Designing a nanobody against TonB

The starting design is a nanobody (VHH) whose CDR loops rest on a helix and neighbouring strand of the energy transducer TonB from an unclassified Rhodoferax. All structures and binding effects here are computer predictions, not measurements.

Target sequence: MSAKGTTLPSSQADYLSNPPPPYPPLSLRLNEQGKVVVRVLIGKDGLALDGNIAQSSGFDRLDRAALKAVMAWRYVPGTVDGQARDMWFDVPVHFKPPR

Starting design: QVQLVESGGGLVQAGGSLRLSCAASGYTDDIIVRGWFRQAPGKEREGVAAMNLISGGALYADSVKGRFTISRDKGKNTVYLQMDSLKPEDTATYYCAARSITLGEPLWKHWGQGTQVTVSS

Backbone model:
Amino acid sequence: MSAKGTTLPSSQADYLSNPPPPYPPLSLRLNEQGKVVVRVLIGKDGLALDGNIAQSSGFDRLDRAALKAVMAWRYVPGTVDGQARDMWFDVPVHFKPPR
Amino acid sequence: QVQLVESGGGLVQAGGSLRLSCAASGYTDDIIVRGWFRQAPGKEREGVAAMNLISGGALYADSVKGRFTISRDKGKNTVYLQMDSLKPEDTATYYCAARSITLGEPLWKHWGQGTQVTVSS
Repeated sequence: MSAKGTTLPSSQADYLSNPPPPYPPLSLRLNEQGKVVVRVLIGKDGLALDGNIAQSSGFDRLDRAALKAVMAWRYVPGTVDGQARDMWFDVPVHFKPPR
Repeated sequence: QVQLVESGGGLVQAGGSLRLSCAASGYTDDIIVRGWFRQAPGKEREGVAAMNLISGGALYADSVKGRFTISRDKGKNTVYLQMDSLKPEDTATYYCAARSITLGEPLWKHWGQGTQVTVSS
């Protein structure tokens, strides 16, 4: 069996309607920005079962906002040989201030 | 300042059932995961079940899948562990725990005092 029998989870299918995390207002005032990577366990049913920060933005407020959003999202589950499986997946979240 | 209080432990014959409760009080707004752990004498504490309070998704140890169910009552800020088809191997002190959105070690910051479950053969 090759790794080609495995498909990774996705948060990006249009029908999922996953909203980006709200930009924390204090973070906007303090000009905090950056990338958070959240490591999330995605269940066979497309729900997040658990999660933690894999890569911090350097700002706790942004990291917490990202984690909360990702834990609420819906997912296309990963598969092994066509069968849905619980699978860890890394989700990047970018915080860029609006203009 | 989260306090967790377990109840519902006891002595039960193999094949029987128990329902554990874990009531939470204090500032719980930042709690994102509630879980159950157990520890038998001479063994390390192990995870049994957990629920992502944001999604409602539940995770189980392989040894309890199909027999144990985690659930919650949002109105009472209470998480339950329904334990069916109990085996002598399930004998342990059961702890509820909570993990907040606040980052840092340890991840599981809040623990109850534990409740004893004893399954006789």

Numbering runs sequentially along each chain, without an antibody scheme. The binder's I32, I54 and I101 cover the helix, between them touching target R64, L67, K68, M71 and A72. Binder N52 hydrogen-bonds to the backbone of target A48 and M71, and binder S55 to that of A48. On the strands, binder L59 lies against target L41 and L49, and binder L103 against target I53. Binder R99 forms a salt bridge with target D50 and a hydrogen bond to the target's G51 backbone.

1. Q: What happens with E to P at position 105, in the binder's CDR3? A: The mutation is predicted to be beneficial, and this candidate becomes the best design so far. The glutamate has no stable contact, and the proline only grazes target N52. Next door, however, the binder's G104 backbone gains hydrogen bonds to target N52 and the I53 backbone. Proline restricts backbone motion, so it may hold the loop in a shape that pairs with the strand.

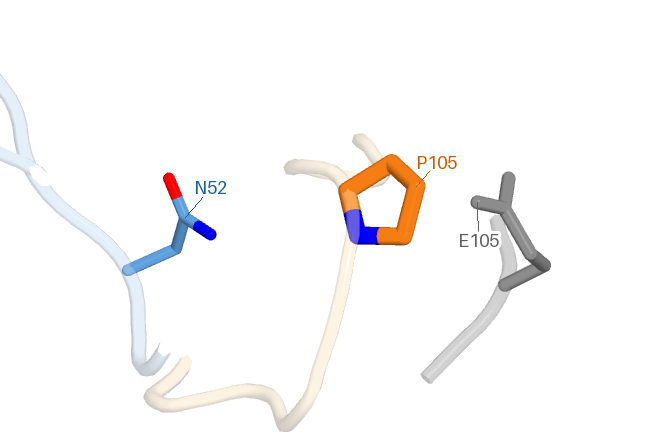
E to P at position 105 near target N52, with the old binder laid onto the new pose, the old side chain gray, the new one orange and target residues blue. The close-ups each come from a single predicted structure, whose polar contacts are dashed; only those that persist from model to model count as bonds in the text.

2. Q: How does the binder respond to V to A at position 33, in CDR1, with G to T at position 57, in CDR2? A: The pair is predicted to be strongly deleterious and is dropped. Binder V33 rests against target D50, while binder G57 skims target L47, A48 and L49. The candidate has no reliable pose. Lost packing at 33 or crowding at 57 could be responsible.

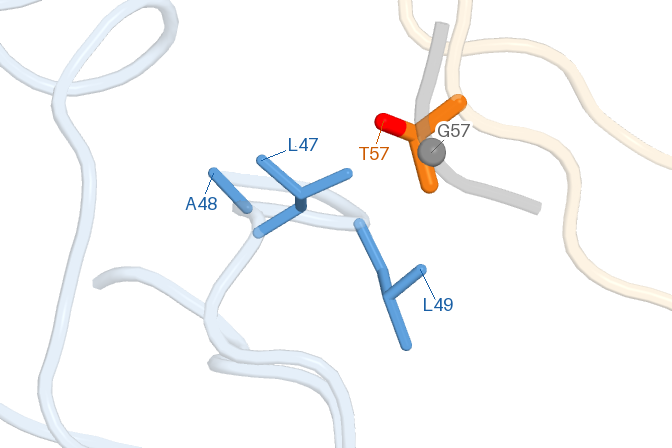
G to T at position 57, with target L47, A48 and L49.

3. Q: What about I to E at position 32 with R to V at position 99? A: A strongly deleterious effect is predicted, so neither is kept. No trustworthy pose emerges. Glutamate puts a charge where binder I32 meets the hydrophobic target L67, and valine cannot reproduce the salt bridge from binder R99 to target D50. Either change could be costly.

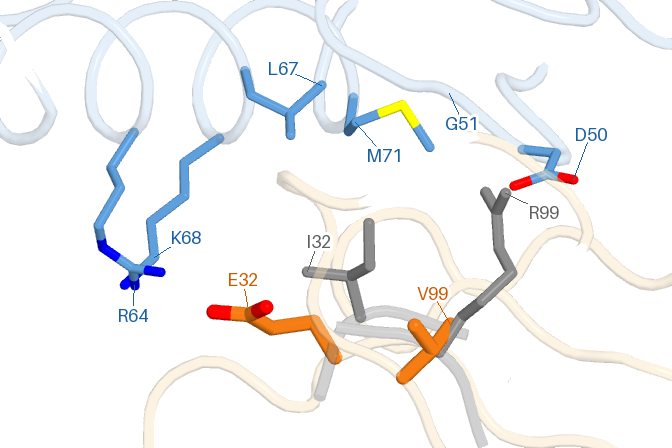
I to E at position 32 and R to V at position 99, with target D50, G51, R64, L67, K68 and M71.

4. Q: Where does I to Q at position 54, with G to W at position 57, lead? A: This candidate is predicted to be strongly deleterious and is discarded. Its placement on the target is uncertain. Glutamine is more polar than the isoleucine covering target K68, M71 and A72, and tryptophan may not fit where glycine approaches target L47 to L49. Their effects cannot be separated.

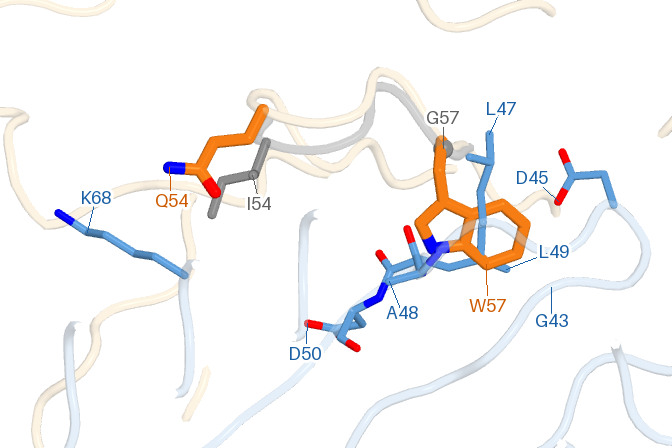
G to W at position 57 and I to Q at position 54, laid onto the earlier design's pose, with target G43, D45, L47, A48, L49, D50 and K68.

5. Q: What comes of I to Y at position 54 with L to I at position 103? A: Together they are predicted to be beneficial, and both enter the best design so far. The partners stay the same: target K68, M71 and A72 for binder 54, and target I53 and S56 for binder 103. A broad aromatic ring may cover the helix more fully, though this pair alone cannot assign the credit.

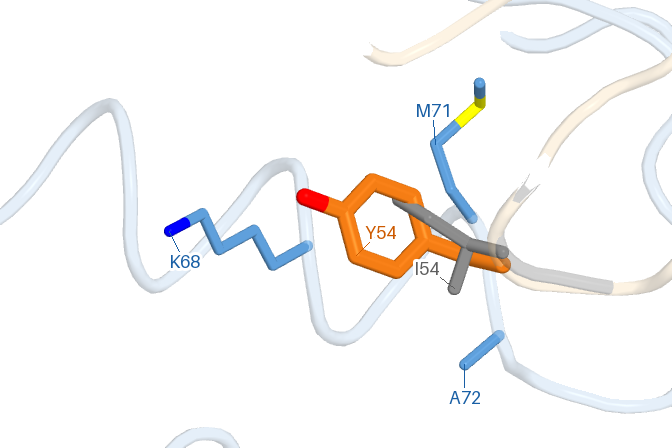
I to Y at position 54, with target K68, M71 and A72.

6. Q: How do T to Y at position 102 and I to N at position 103 fare in CDR3? A: The prediction is deleterious, and both are set aside. Binder T102 hydrogen-bonds backbone to backbone with target I53, which the tyrosine merely brushes. Binder N103 still touches I53 but leaves target S56. Binder G104 also loses its bond to I53, and binder I32 its contact with target M71. Weaker pairing with the strand is a plausible cause.

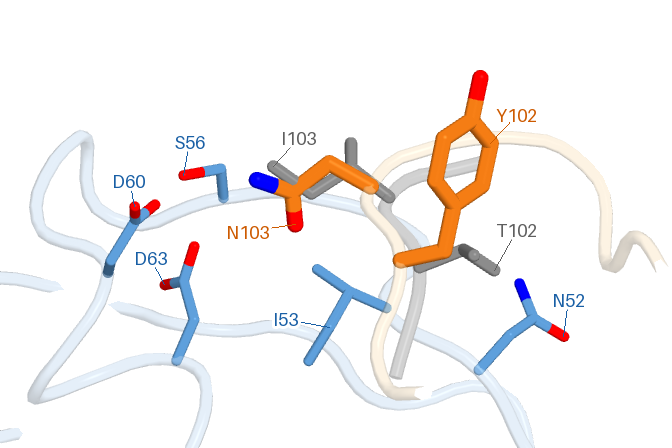
I to N at position 103 and T to Y at position 102, with target N52, I53, S56, D60 and D63.

7. Q: What follows from N to S at position 52 with P to E at position 105? A: The combination is predicted to be strongly deleterious and is not adopted. The shorter serine keeps the hydrogen bond to target A48 but loses the bond and packing with target M71. Binder E105, like the proline, only grazes target N52. Since it reverses an earlier gain, both mutations may contribute.

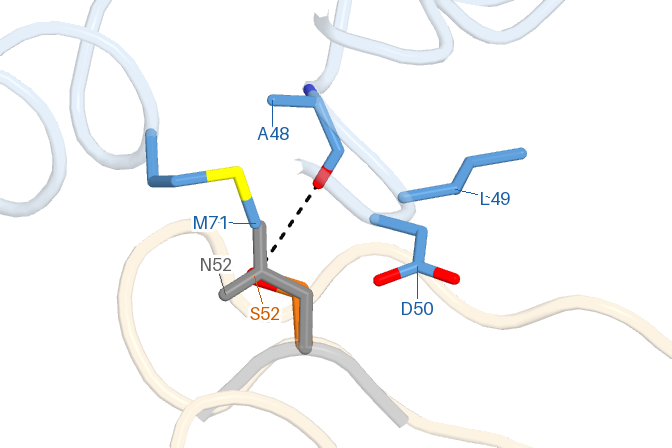
N to S at position 52, with target A48, L49, D50 and M71.

8. Q: What is the effect of Y to V at position 54 with G to Q at position 57? A: It is predicted to be strongly deleterious, so Y54 and G57 stay. Valine reaches the same helix residues, and glutamine settles against target L47. However, binder N52 stops packing against target A48 and L49, and binder S55 loses its bond to A48. A side chain at 57 may displace CDR2, although the smaller residue at 54 could also matter.

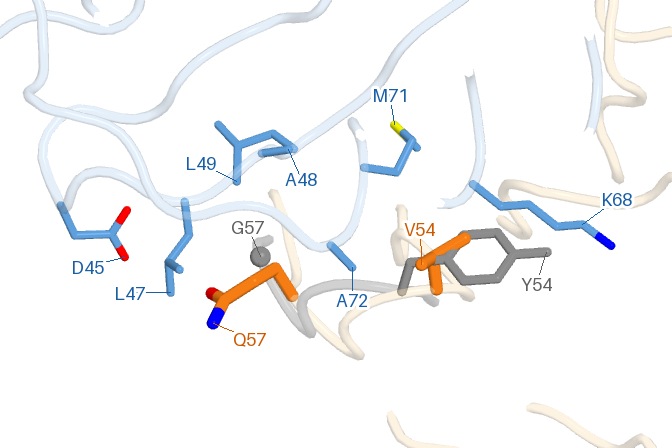
Y to V at position 54 and G to Q at position 57, with target D45, L47, A48, L49, K68, M71 and A72.

9. Q: How does CDR2 take S to N at position 55 with L to Y at position 59? A: The pair is predicted to be neutral and is not carried forward. Asparagine keeps the bond to the target's A48 backbone and adds one to M71. Tyrosine retains target L41 and L49, and also touches and hydrogen-bonds to D50. Meanwhile, binder I32 leaves target M71 and binder N52 packs less against target A48, so gains and losses may cancel.

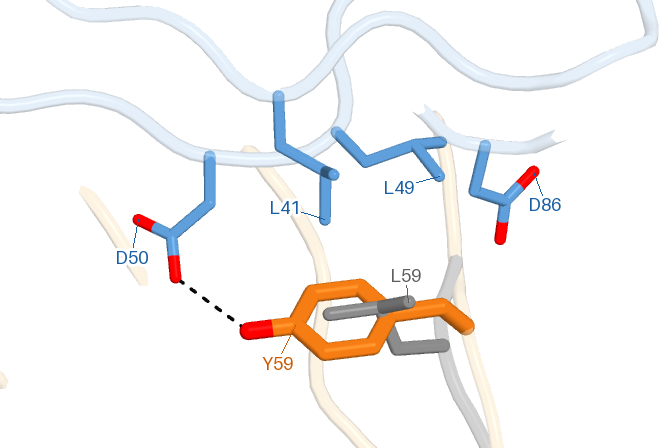
L to Y at position 59, with target L41, L49, D50 and D86.

10. Q: And I to Y at position 32 with G to P at position 104? A: Here the predicted effect is neutral, leaving the best design so far unchanged. Tyrosine keeps target L67 and M71 and adds a hydrogen bond to the G51 backbone. Proline, lacking a backbone NH, loses the glycine's bonds to target N52 and I53, and binder T102 and I103 also let go of I53. The gain in CDR1 may offset the loss in CDR3.

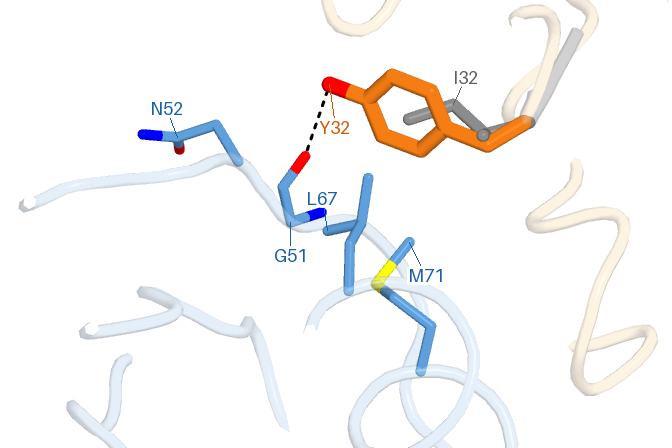
I to Y at position 32, with target G51, N52, L67 and M71.

11. Q: What does R to V at position 99 do alone? A: It is predicted to be strongly deleterious, and the arginine stays. The salt bridge to target D50 and the bond to target G51 vanish, and binder L59 leaves target L41. Short, uncharged valine makes no lasting contact, suggesting that this site needs reach and positive charge. This mutation could by itself account for candidate 3.

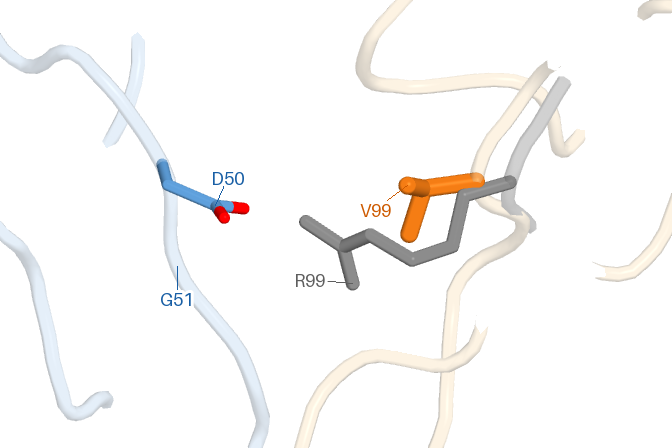
R to V at position 99, with target D50 and G51.

12. Q: What if I to L at position 103 is made alone? A: The reversal is predicted to be neutral, and I103 remains. Leucine still lies against target I53, though its contact with target S56 goes, as does that of binder P106 with target N52. Either hydrophobic side chain seems adequate, which points to Y54 as the main source of the gain in candidate 5.

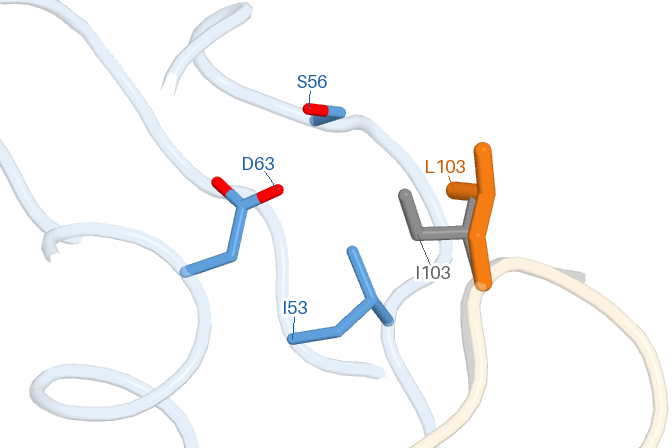
I to L at position 103, with target I53, S56 and D63.

13. Q: How does I to V at position 32 compare? A: A neutral result is predicted, and the isoleucine is retained. The smaller valine stays on target L67 but no longer reaches M71. That contact with M71 therefore appears dispensable.

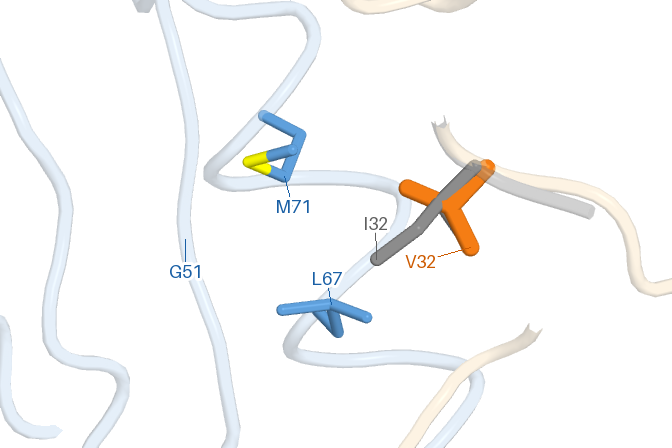
I to V at position 32, with target G51, L67 and M71.

14. Q: What results from S to V at position 55? A: This mutation is predicted to be deleterious and is dropped. Valine touches target L47, A72 and R74, but has no hydroxyl to bond with the A48 backbone. Serine and asparagine both make that bond, so a hydrogen-bonding group seems worth more here than added packing.

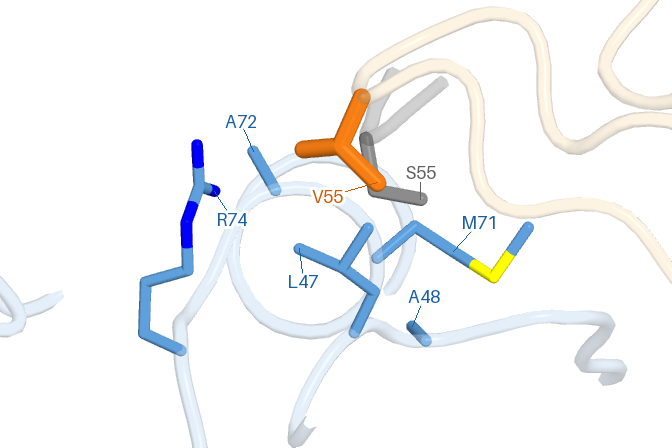
S to V at position 55, with target L47, A48, M71, A72 and R74.

15. Q: How does R to Y at position 99 turn out? A: The prediction is strongly deleterious, and the candidate is discarded. It yields no dependable pose. Tyrosine is long and can donate a hydrogen bond, but it cannot form the salt bridge with target D50, so charge probably matters more than size.

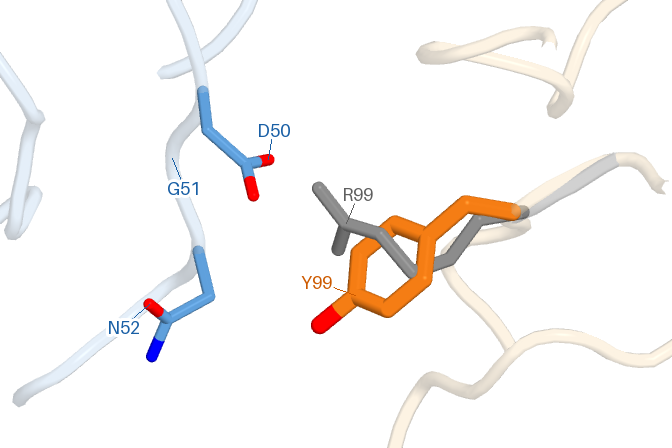
R to Y at position 99, laid onto the earlier design's pose, with target D50, G51 and N52.

16. Q: What about R to M at position 34, in CDR1, with R to K at position 99? A: The pair is predicted to be beneficial and gives a new best design so far. Lysine keeps the salt bridge to target D50 and packs against it, while the bond to target G51 and the contact of binder L59 with target L41 disappear. Neither residue at binder 34 has a stable target contact. The contacts do not explain the gain, and neither mutation can be credited alone.

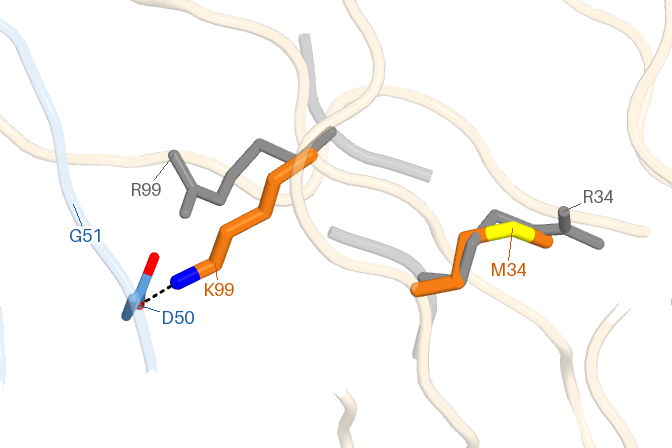
R to K at position 99 and R to M at position 34, with target D50 and G51.

17. Q: What happens with V to I at position 33 and K to P at position 99? A: The outcome is predicted to be strongly deleterious, so neither is kept. Isoleucine adds target M71 to its contact with D50, and binder D29, D30 and I32 engage target K68. But proline abandons the D50 salt bridge, and binder T102 loses its bond to target I53. The missing charge is the likeliest cause, as with valine and tyrosine at 99.

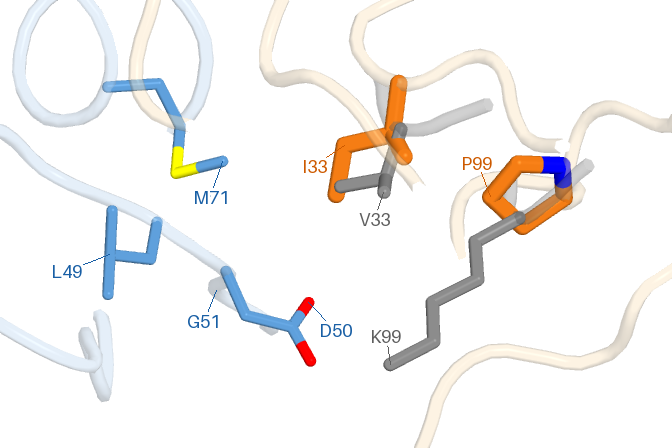
V to I at position 33 and K to P at position 99, with target L49, D50, G51 and M71.

18. Q: What does N to T at position 52 do? A: It is predicted to be deleterious, and the asparagine stays. Threonine still bonds to target A48 and touches L49 and M71, but, like serine, loses the hydrogen bond to the M71 backbone. Packing against A48 also goes. Asparagine's longer amide side chain seems better able to bridge the target's loop and helix.

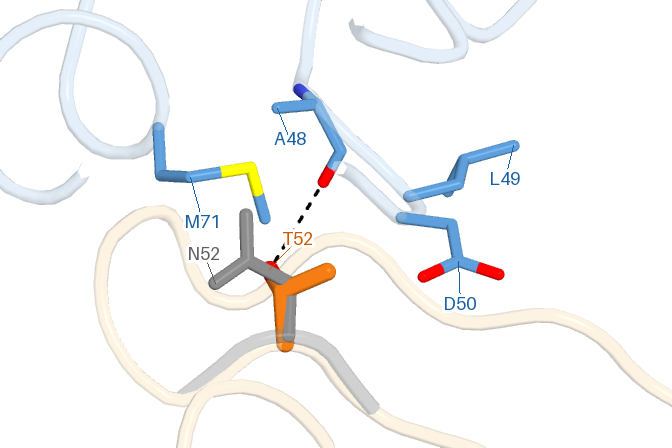
N to T at position 52, with target A48, L49, D50 and M71.

19. Q: How do T to I at position 28 and I to V at position 31 affect the design? A: These CDR1 mutations are predicted to be neutral and are not kept. Neither position holds a stable target contact before or after, which probably explains the result. A new hydrogen bond from the binder's D29 backbone to target K68 brings no evident benefit.

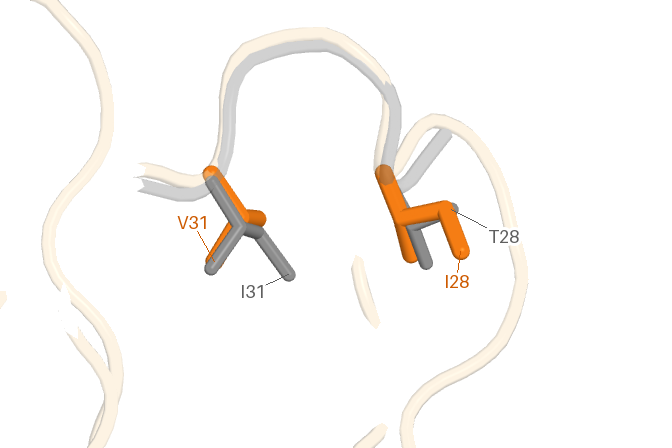
T to I at position 28 and I to V at position 31, with no target residue close enough to draw.

The best design overall is candidate 16, which differs from the start by carrying M34, Y54, K99, I103 and P105. It is predicted to be far better than the starting design, and its interface is modelled with confidence.

Final design: QVQLVESGGGLVQAGGSLRLSCAASGYTDDIIVMGWFRQAPGKEREGVAAMNLYSGGALYADSVKGRFTISRDKGKNTVYLQMDSLKPEDTATYYCAAKSITIGPPLWKHWGQGTQVTVSS

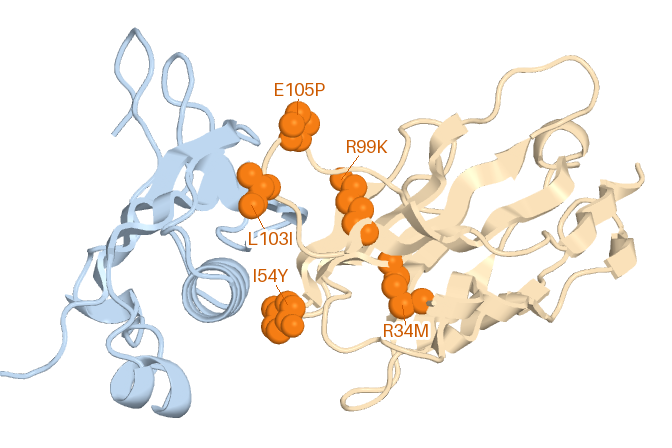
The whole final complex, with the target pale blue, the binder pale orange and side chains that differ from the start as orange spheres.

What does this target want from a binder? The predictions favor a positive side chain, lysine or arginine, at binder position 99 to pair with target D50. In CDR2 they favor asparagine at 52, bridging the backbone of target A48 and M71, a hydrogen-bond donor at 55 for A48, and tyrosine at 54 over target K68, M71 and A72. Hydrophobic side chains at binder 32, 59, 101 and 103 cover the helix and strands, with some latitude at 32, 59 and 103. Proline at binder 105 appears to help the CDR3 backbone pair with target N52 and I53.

The predictions argue against an uncharged residue at binder 99, serine or threonine at 52, and valine at 55. Glycine is the safer choice at 57, since every replacement fares badly, though always alongside another mutation. Extra contacts elsewhere do not appear to make up for losing the D50 salt bridge or the CDR2 hydrogen bonds to the target's backbone.